Mutating an antibody Fv against a HicB family antitoxin

The target is the type II toxin-antitoxin system HicB family antitoxin from Poribacteria bacterium.

Target sequence: MVAMGYKDYIAHIFYSEEDGCFVGDLVGIRDIVCFHADSLEEIRTVFEETVNDYVLMCEELGRPAQKPVLENQAVAAG

Starting Fv, numbered sequentially along each chain: VH: QVQLVQSGAEVKKPGSSVKVSCKASGGSRGISALSWVRQAPGQGLEWMGGIVPFPGNINYAQKFQGRVTITADESTSTAYMELSSLRSEDTAVYYCARIYFVDEEILLHVWGQGTTVTVSS VL: QSVLTQPPSVSEAPRQRVTISCSGSSSNTGTARINWYQQLPGKAPKLLIYYDEPRVSGVSDRFSGSKSGTSASLAISGLQSEDEADYYCAASDISDFTVVFGGGTQLTVL

Modelled complex:
Amino acid sequence: MVAMGYKDYIAHIFYSEEDGCFVGDLVGIRDIVCFHADSLEEIRTVFEETVNDYVLMCEELGRPAQKPVLENQAVAAG
Amino acid sequence: QVQLVQSGAEVKKPGSSVKVSCKASGGSRGISALSWVRQAPGQGLEWMGGIVPFPGNINYAQKFQGRVTITADESTSTAYMELSSLRSEDTAVYYCARIYFVDEEILLHVWGQGTTVTVSS
Amino acid sequence: QSVLTQPPSVSEAPRQRVTISCSGSSSNTGTARINWYQQLPGKAPKLLIYYDEPRVSGVSDRFSGSKSGTSASLAISGLQSEDEADYYCAASDISDFTVVFGGGTQLTVL
Repeated sequence: MVAMGYKDYIAHIFYSEEDGCFVGDLVGIRDIVCFHADSLEEIRTVFEETVNDYVLMCEELGRPAQKPVLENQAVAAG
Repeated sequence: QVQLVQSGAEVKKPGSSVKVSCKASGGSRGISALSWVRQAPGQGLEWMGGIVPFPGNINYAQKFQGRVTITADESTSTAYMELSSLRSEDTAVYYCARIYFVDEEILLHVWGQGTTVTVSS
Repeated sequence: QSVLTQPPSVSEAPRQRVTISCSGSSSNTGTARINWYQQLPGKAPKLLIYYDEPRVSGVSDRFSGSKSGTSASLAISGLQSEDEADYYCAASDISDFTVVFGGGTQLTVL
């Protein structure tokens, strides 16, 4: 498993042998935002495009894009 | 801004197959979540199936199980829907739509322009 | 299997208000969230309302969604000829990644 960051979002990336591709999920948000690509060279680009698309989709829906929730200390203090 | 552009109209004979393409542009190149919806002339919208964010999670409406195959090619940012054993009642406009998960609901916010498939003898 | 029931057609005069209902047959209708789509003649559907009430950005405030008990409603006030379209409610089940559309309602502005 590999973690990547972009515009304050974090993705967890792993290889799925069942599907024969790399799969990534945005973590720390309630919305489900996933992506995949055939190679590690492509997955960084797909990740960044996916984050940009998520933010744009939220703007088009008229709702704030969710921000990642870091491990519970920040949320509990809030 | 994501746009979905579908392949052109098709005329098919009964018993054949059709494969409609849906290419993403103007935003994310990934086709990680896509739904296919058809609409027969004068009829309502009918969900056919979709590819969901987790690979290996392809769901088909029971009505189409066994006749529909949904695939994607990330290298070209293109998804495909193939419907086999065509009948005259498969005459419809076929749409692709991007799936978004918002507050645990499925939304179809971005749609392709539609592909008319006519099945006639 | 969930079924969403809509009236086949509704009509009302210009500048008036119309309401389109959407009711489910399942016991979970009271907890399911309803999305509303507009389909203009010859066009792809367009998402108007999601999660029962919020409007997609740019959708006129003449459109409003609501839910009461097991029934959801789309209201359109100040009716205009360009509102003539088919309207679909939809619900989803994220546990099996499925979408269900209502049968659609044809709106005529007389």

Every structure and effect here is computed by a structure prediction model, and nothing is measured in a lab.

Design 1. What follows from mutating P to A at heavy position 55, G to M at heavy 56 and R to W at light 55? In the starting baseline, heavy P55 rests against target D19, C21, V23 and H36, heavy G56 has no stable contact, and light R55 grazes target L61.

Result: Predicted affinity is much lower, and the baseline stays. Heavy A55 and M56 only brush target D19, and light W55 still grazes target L61. Losing the proline's packing is a plausible cause, though no mutation is tested alone.

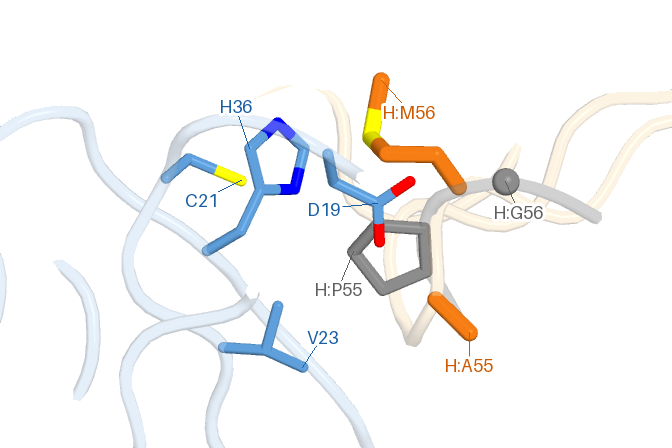
Heavy P to A at 55 and G to M at 56, with old side chains gray, new ones orange, and target D19, C21, V23 and H36 blue. The close-ups each come from a single predicted structure, whose polar contacts are dashed; the text counts only contacts that most of the models share.

Design 2. Heavy S28, in CDR-H1, lies against target E49. What does S to P at this position do?

Result: Predicted affinity is higher, and this becomes the baseline. The proline covers E49, T50 and D53 along a target helix, so its ring probably fits that surface better than serine. Heavy F54 also moves from target C34 to D19, C21 and H36.

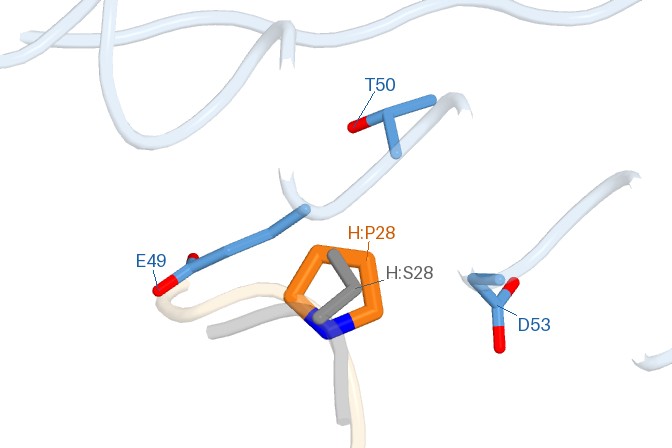
Heavy S to P at 28, beside target E49, T50 and D53.

Design 3. Heavy F54, in CDR-H2, now meets target D19, C21, V23 and H36. How does F to W at position 54 fare?

Result: Predicted affinity is about the same, so the phenylalanine stays. Tryptophan contacts target F14, V23 and C34 and hydrogen bonds to D19, apparently an even trade.

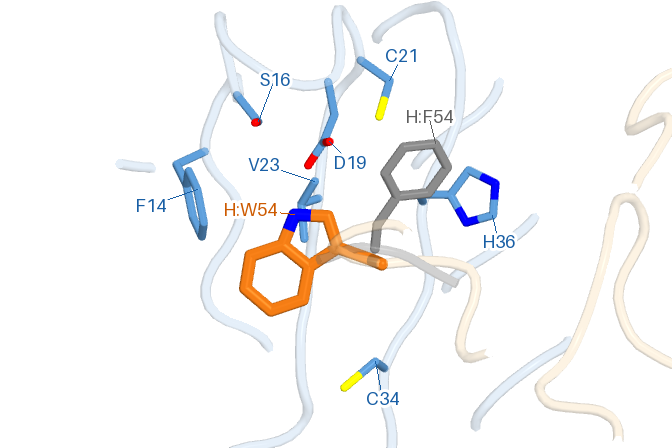
Heavy F to W at 54, among target F14, D19, C21, V23, C34 and H36.

Design 4. What about R to K at light position 55, where the CDR-L2 arginine only skims target L61?

Result: No real change in affinity is expected, and the baseline holds. Lysine skims target L61 and G62. Keeping the same charge at the rim of the interface probably alters little.

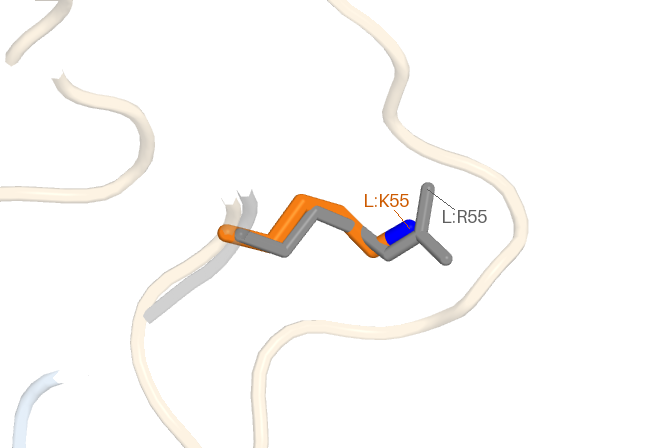
Light R to K at 55, with no target residue near enough to draw.

Design 5. Light S57, in CDR-L2, leans on target E60, and their backbones share a hydrogen bond. Does S to G at position 57 matter?

Result: Predicted affinity holds level, and the mutation is not kept. Glycine bonds to the backbones of target E60 and L61, suggesting that this contact needs no side chain.

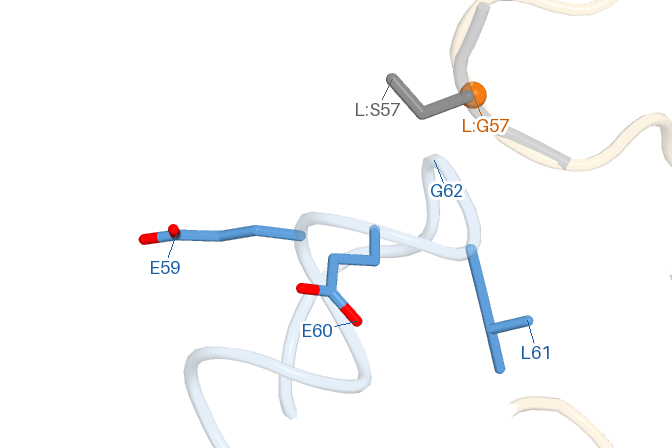
Light S to G at 57, next to target E59, E60, L61 and G62.

Design 6. What if the ring touching target D19, C21, V23 and H36 is replaced, with F to L at heavy position 54?

Result: The baseline stays, as predicted affinity is essentially unchanged. Leucine still reaches target D19, V23 and H36, so this patch seems not to require an aromatic partner.

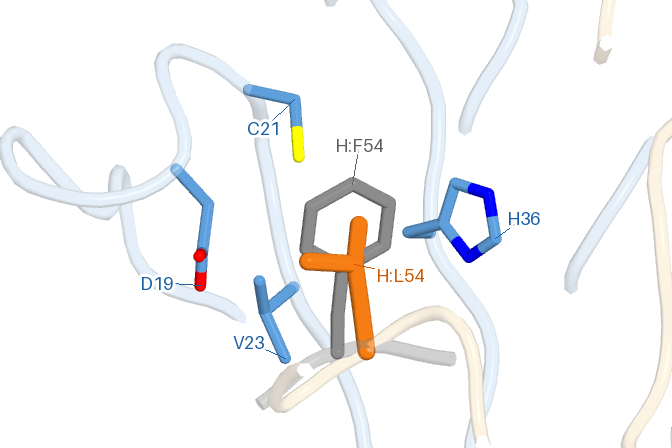
Heavy F to L at 54, with target D19, C21, V23 and H36.

Design 7. Light V56, in CDR-L2, sits against target L61. What is the effect of V to L at position 56?

Result: The mutation is expected to reduce affinity and is dropped. Leucine keeps the contact with target L61, but heavy H109 loses its own. The longer side chain may crowd a site shared by both chains.

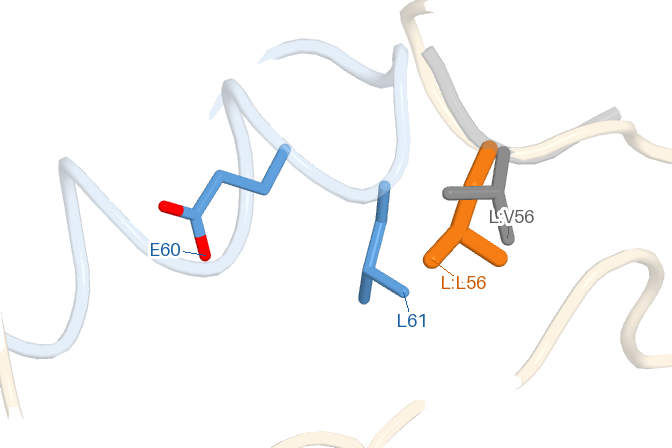
Light V to L at 56, near target E60 and L61.

Design 8. Heavy L107, in CDR-H3, also touches target L61. What comes of L to Y at position 107?

Result: Predicted affinity is lower, so the leucine stays. Tyrosine reaches target L61, but heavy H109 loses that contact and heavy F101 loses its backbone hydrogen bond with target I32. The bulky ring may displace the loop.

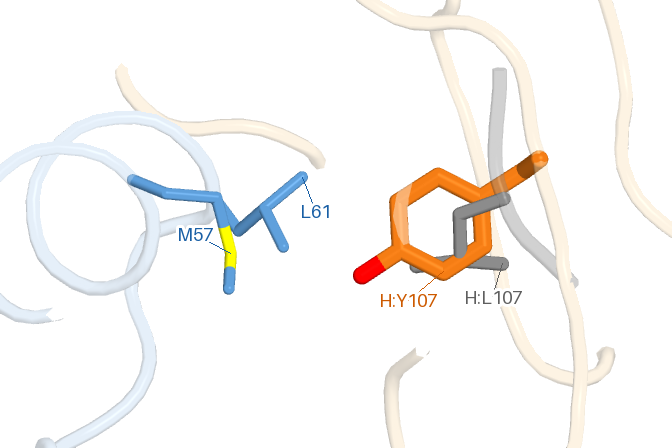
Heavy L to Y at 107, beside target M57 and L61.

Design 9. Heavy V102, in CDR-H3, contacts target M57, L61 and R63. How does V to L at position 102 compare?

Result: This mutation is expected to enhance affinity and joins the baseline. Leucine lies against target D31, Y54, M57 and R63, and heavy Y100 gains a hydrogen bond to target D53. The longer nonpolar side chain probably fills space that valine cannot reach.

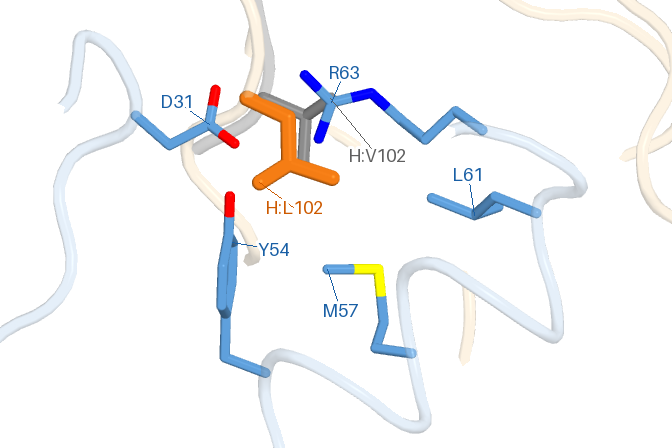
Heavy V to L at 102, among target D31, Y54, M57, L61 and R63.

Design 10. What happens with F to S at heavy position 101, V to L at light 56 and I to L at light 94? Heavy F101 and light I94 both press on target I32, the former also bonding to its backbone, while light V56 meets target L61.

Result: Predicted affinity is far lower, and none is kept. Heavy S101 hardly reaches target I32 and lacks the backbone bond, light L94 has no lasting contact, and light L56 stays on target L61. Uncovering target I32 probably hurts, but the light 56 mutation is already unfavorable alone.

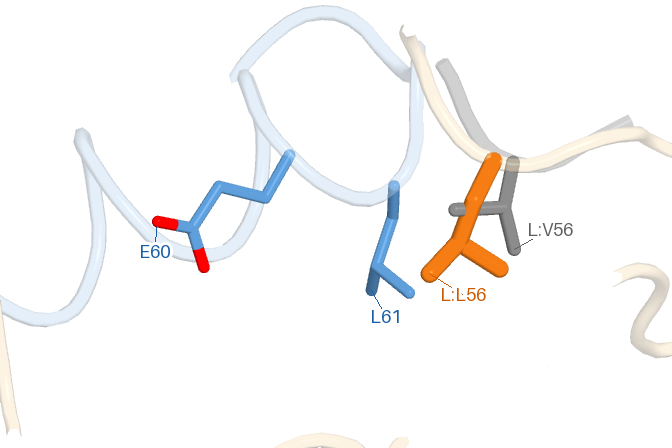
Light V to L at 56, with target E60 and L61.

Design 11. Heavy R29, in CDR-H1, rests on target V46 and makes a salt bridge and a backbone hydrogen bond with target E49. What does R to Y at position 29 bring?

Result: It is expected to reduce affinity sharply, and the arginine stays. Tyrosine settles on target F35 and T50 instead, and heavy P28 loses target D53. A neutral ring cannot pair with glutamate's charge, which likely explains much of the loss.

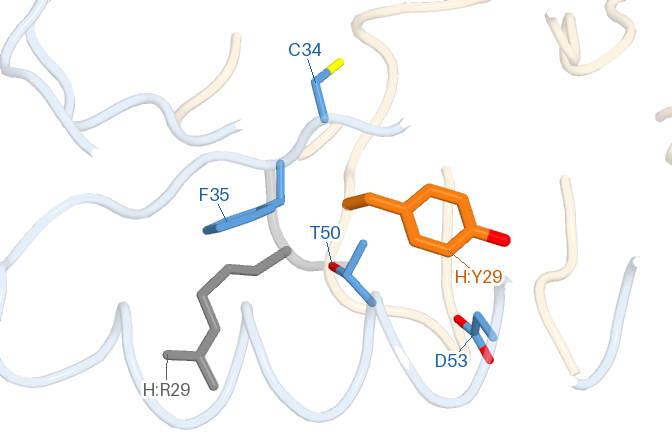
Heavy R to Y at 29, with the old binder overlaid on the new pose near target C34, F35, T50 and D53.

Design 12. How does the heavy chain take P to R at position 28, L to H at 102 and L to V at 107? Its P28 covers target E49, T50 and D53, its L102 meets target D31, Y54, M57 and R63, and its L107 now just brushes target L61.

Result: Predicted affinity is much lower, leaving the baseline in place. The pose shifts, heavy R28 and V107 have no stable contact, and heavy H102 keeps only target R63. Lost packing along the target helix is a likely cause, though the mutations' shares cannot be separated.

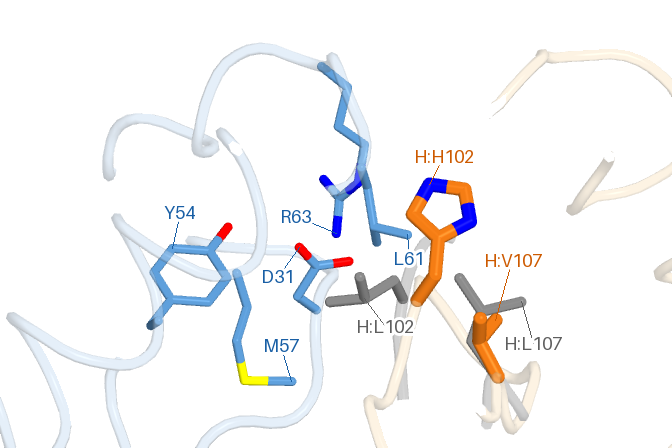
Heavy L to H at 102 and L to V at 107, with target D31, Y54, M57, L61 and R63.

Design 13. Heavy F54 currently touches target D19, C21 and H36. What does F to V at position 54 do?

Result: Predicted affinity is similar, and the baseline is unchanged. The smaller valine reaches the same residues. Together with the tryptophan and leucine designs, this suggests a position tolerant of hydrophobic side chains of different sizes.

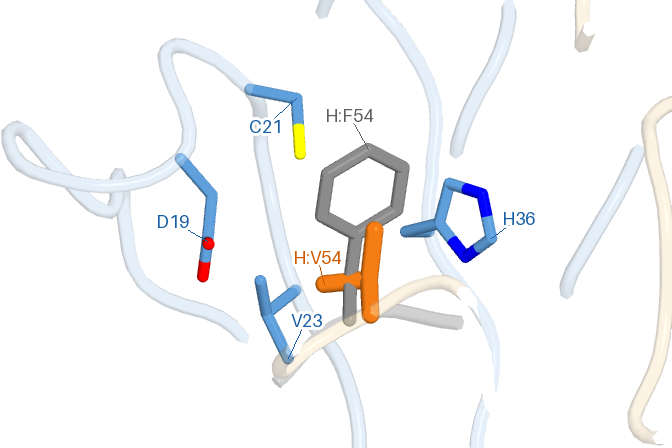
Heavy F to V at 54, beside target D19, C21, V23 and H36.

Design 14. What if F to V at heavy position 54 comes with R to N at heavy 98 and H to W at heavy 109? The phenylalanine touches target D19, C21 and H36. In CDR-H3, the arginine forms a salt bridge with target D53, while the histidine hydrogen bonds to target E60 and lies against target L61.

Result: Predicted affinity is higher, and all three enter the baseline. Heavy V54 keeps the same partners, heavy N98 has no steady contact, and heavy W109 spreads over target M57, E60 and L61. Since the valine alone is neutral, the gain probably involves the other mutations. The broad tryptophan ring suits this largely nonpolar patch, but its effect is not isolated.

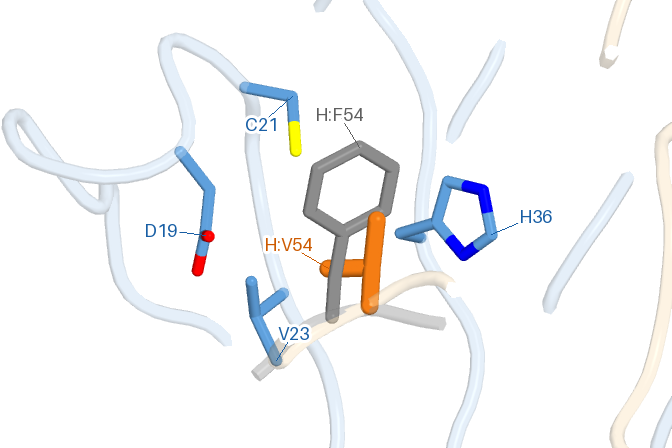
Heavy F to V at 54, shown with target D19, C21, V23 and H36.

Design 15. What follows from F to I at heavy position 101, W to Y at heavy 109 and D to E at light 96? Heavy F101 holds target I32 by packing and a backbone hydrogen bond, heavy W109 covers target M57, E60 and L61, and light D96 has no regular partner.

Result: Together they are expected to reduce affinity, and none is kept. Heavy I101 preserves its hold on target I32, and light E96 remains free. Heavy Y109 touches target E60 and L61 and hydrogen bonds to the former, but misses target M57. Light I94 also loses target I32, and heavy L107 loses target L61. Thinner nonpolar packing may be responsible, though no single mutation can be blamed.

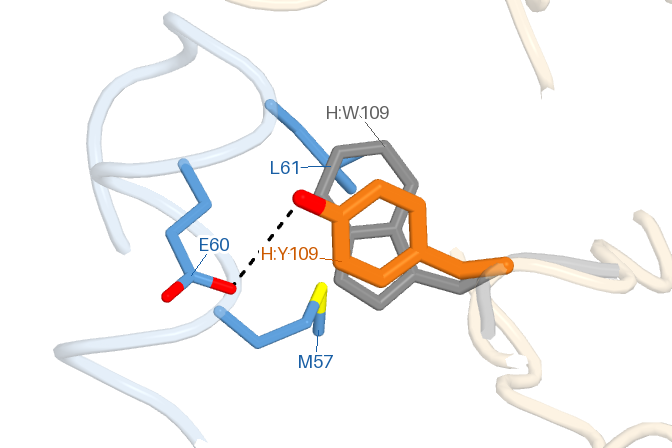
Heavy W to Y at 109, near target M57, E60 and L61.

Design 14 is the best overall, with predicted affinity far higher than at the start and a confidently modelled interface. Its mutations are all in the heavy chain: S to P at 28, F to V at 54, R to N at 98, V to L at 102 and H to W at 109.

Final sequence: VH: QVQLVQSGAEVKKPGSSVKVSCKASGGPRGISALSWVRQAPGQGLEWMGGIVPVPGNINYAQKFQGRVTITADESTSTAYMELSSLRSEDTAVYYCANIYFLDEEILLWVWGQGTTVTVSS VL: QSVLTQPPSVSEAPRQRVTISCSGSSSNTGTARINWYQQLPGKAPKLLIYYDEPRVSGVSDRFSGSKSGTSASLAISGLQSEDEADYYCAASDISDFTVVFGGGTQLTVL

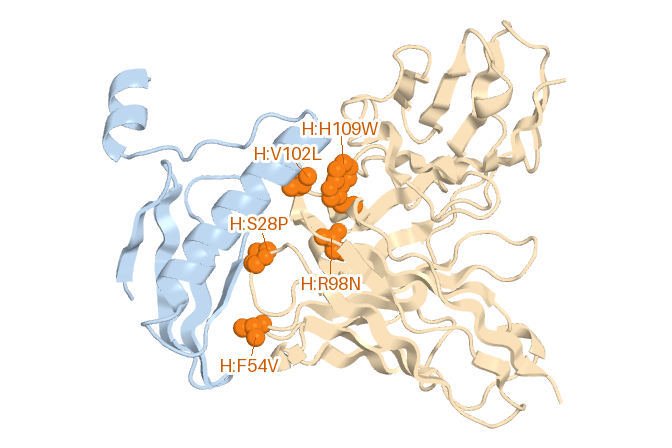
The whole final complex, with the target pale blue, the binder pale orange and side chains that differ from the start as orange spheres.

For this target, the predictions favor close packing along the helical stretch from V46 to L61. That means proline at heavy 28 against target E49 and D53, arginine at heavy 29 to pair with target E49, and leucine at heavy 102 against target D31, M57 and R63. Tryptophan at heavy 109, over target M57, E60 and L61, is favored in combination with asparagine at heavy 98 and valine at heavy 54.

In the best model, heavy F101 and light I94 cover target I32, heavy Y100 hydrogen bonds to target D53, and acidic heavy D103 pairs with target R30 and R63, although none of these is varied alone. There is more freedom at heavy 54, which accepts F, W, L or V, at light 55, which accepts R or K, and at light 57, which accepts S or G.

The predictions argue against extra bulk at light 56 and heavy 107, where valine and leucine respectively already fit around target L61, and against trading the charge at heavy 29 for tyrosine. Less certainly, because the evidence comes from combined mutations, they also disfavor shrinking heavy P55 or F101 and putting polar side chains at heavy 28 and 102.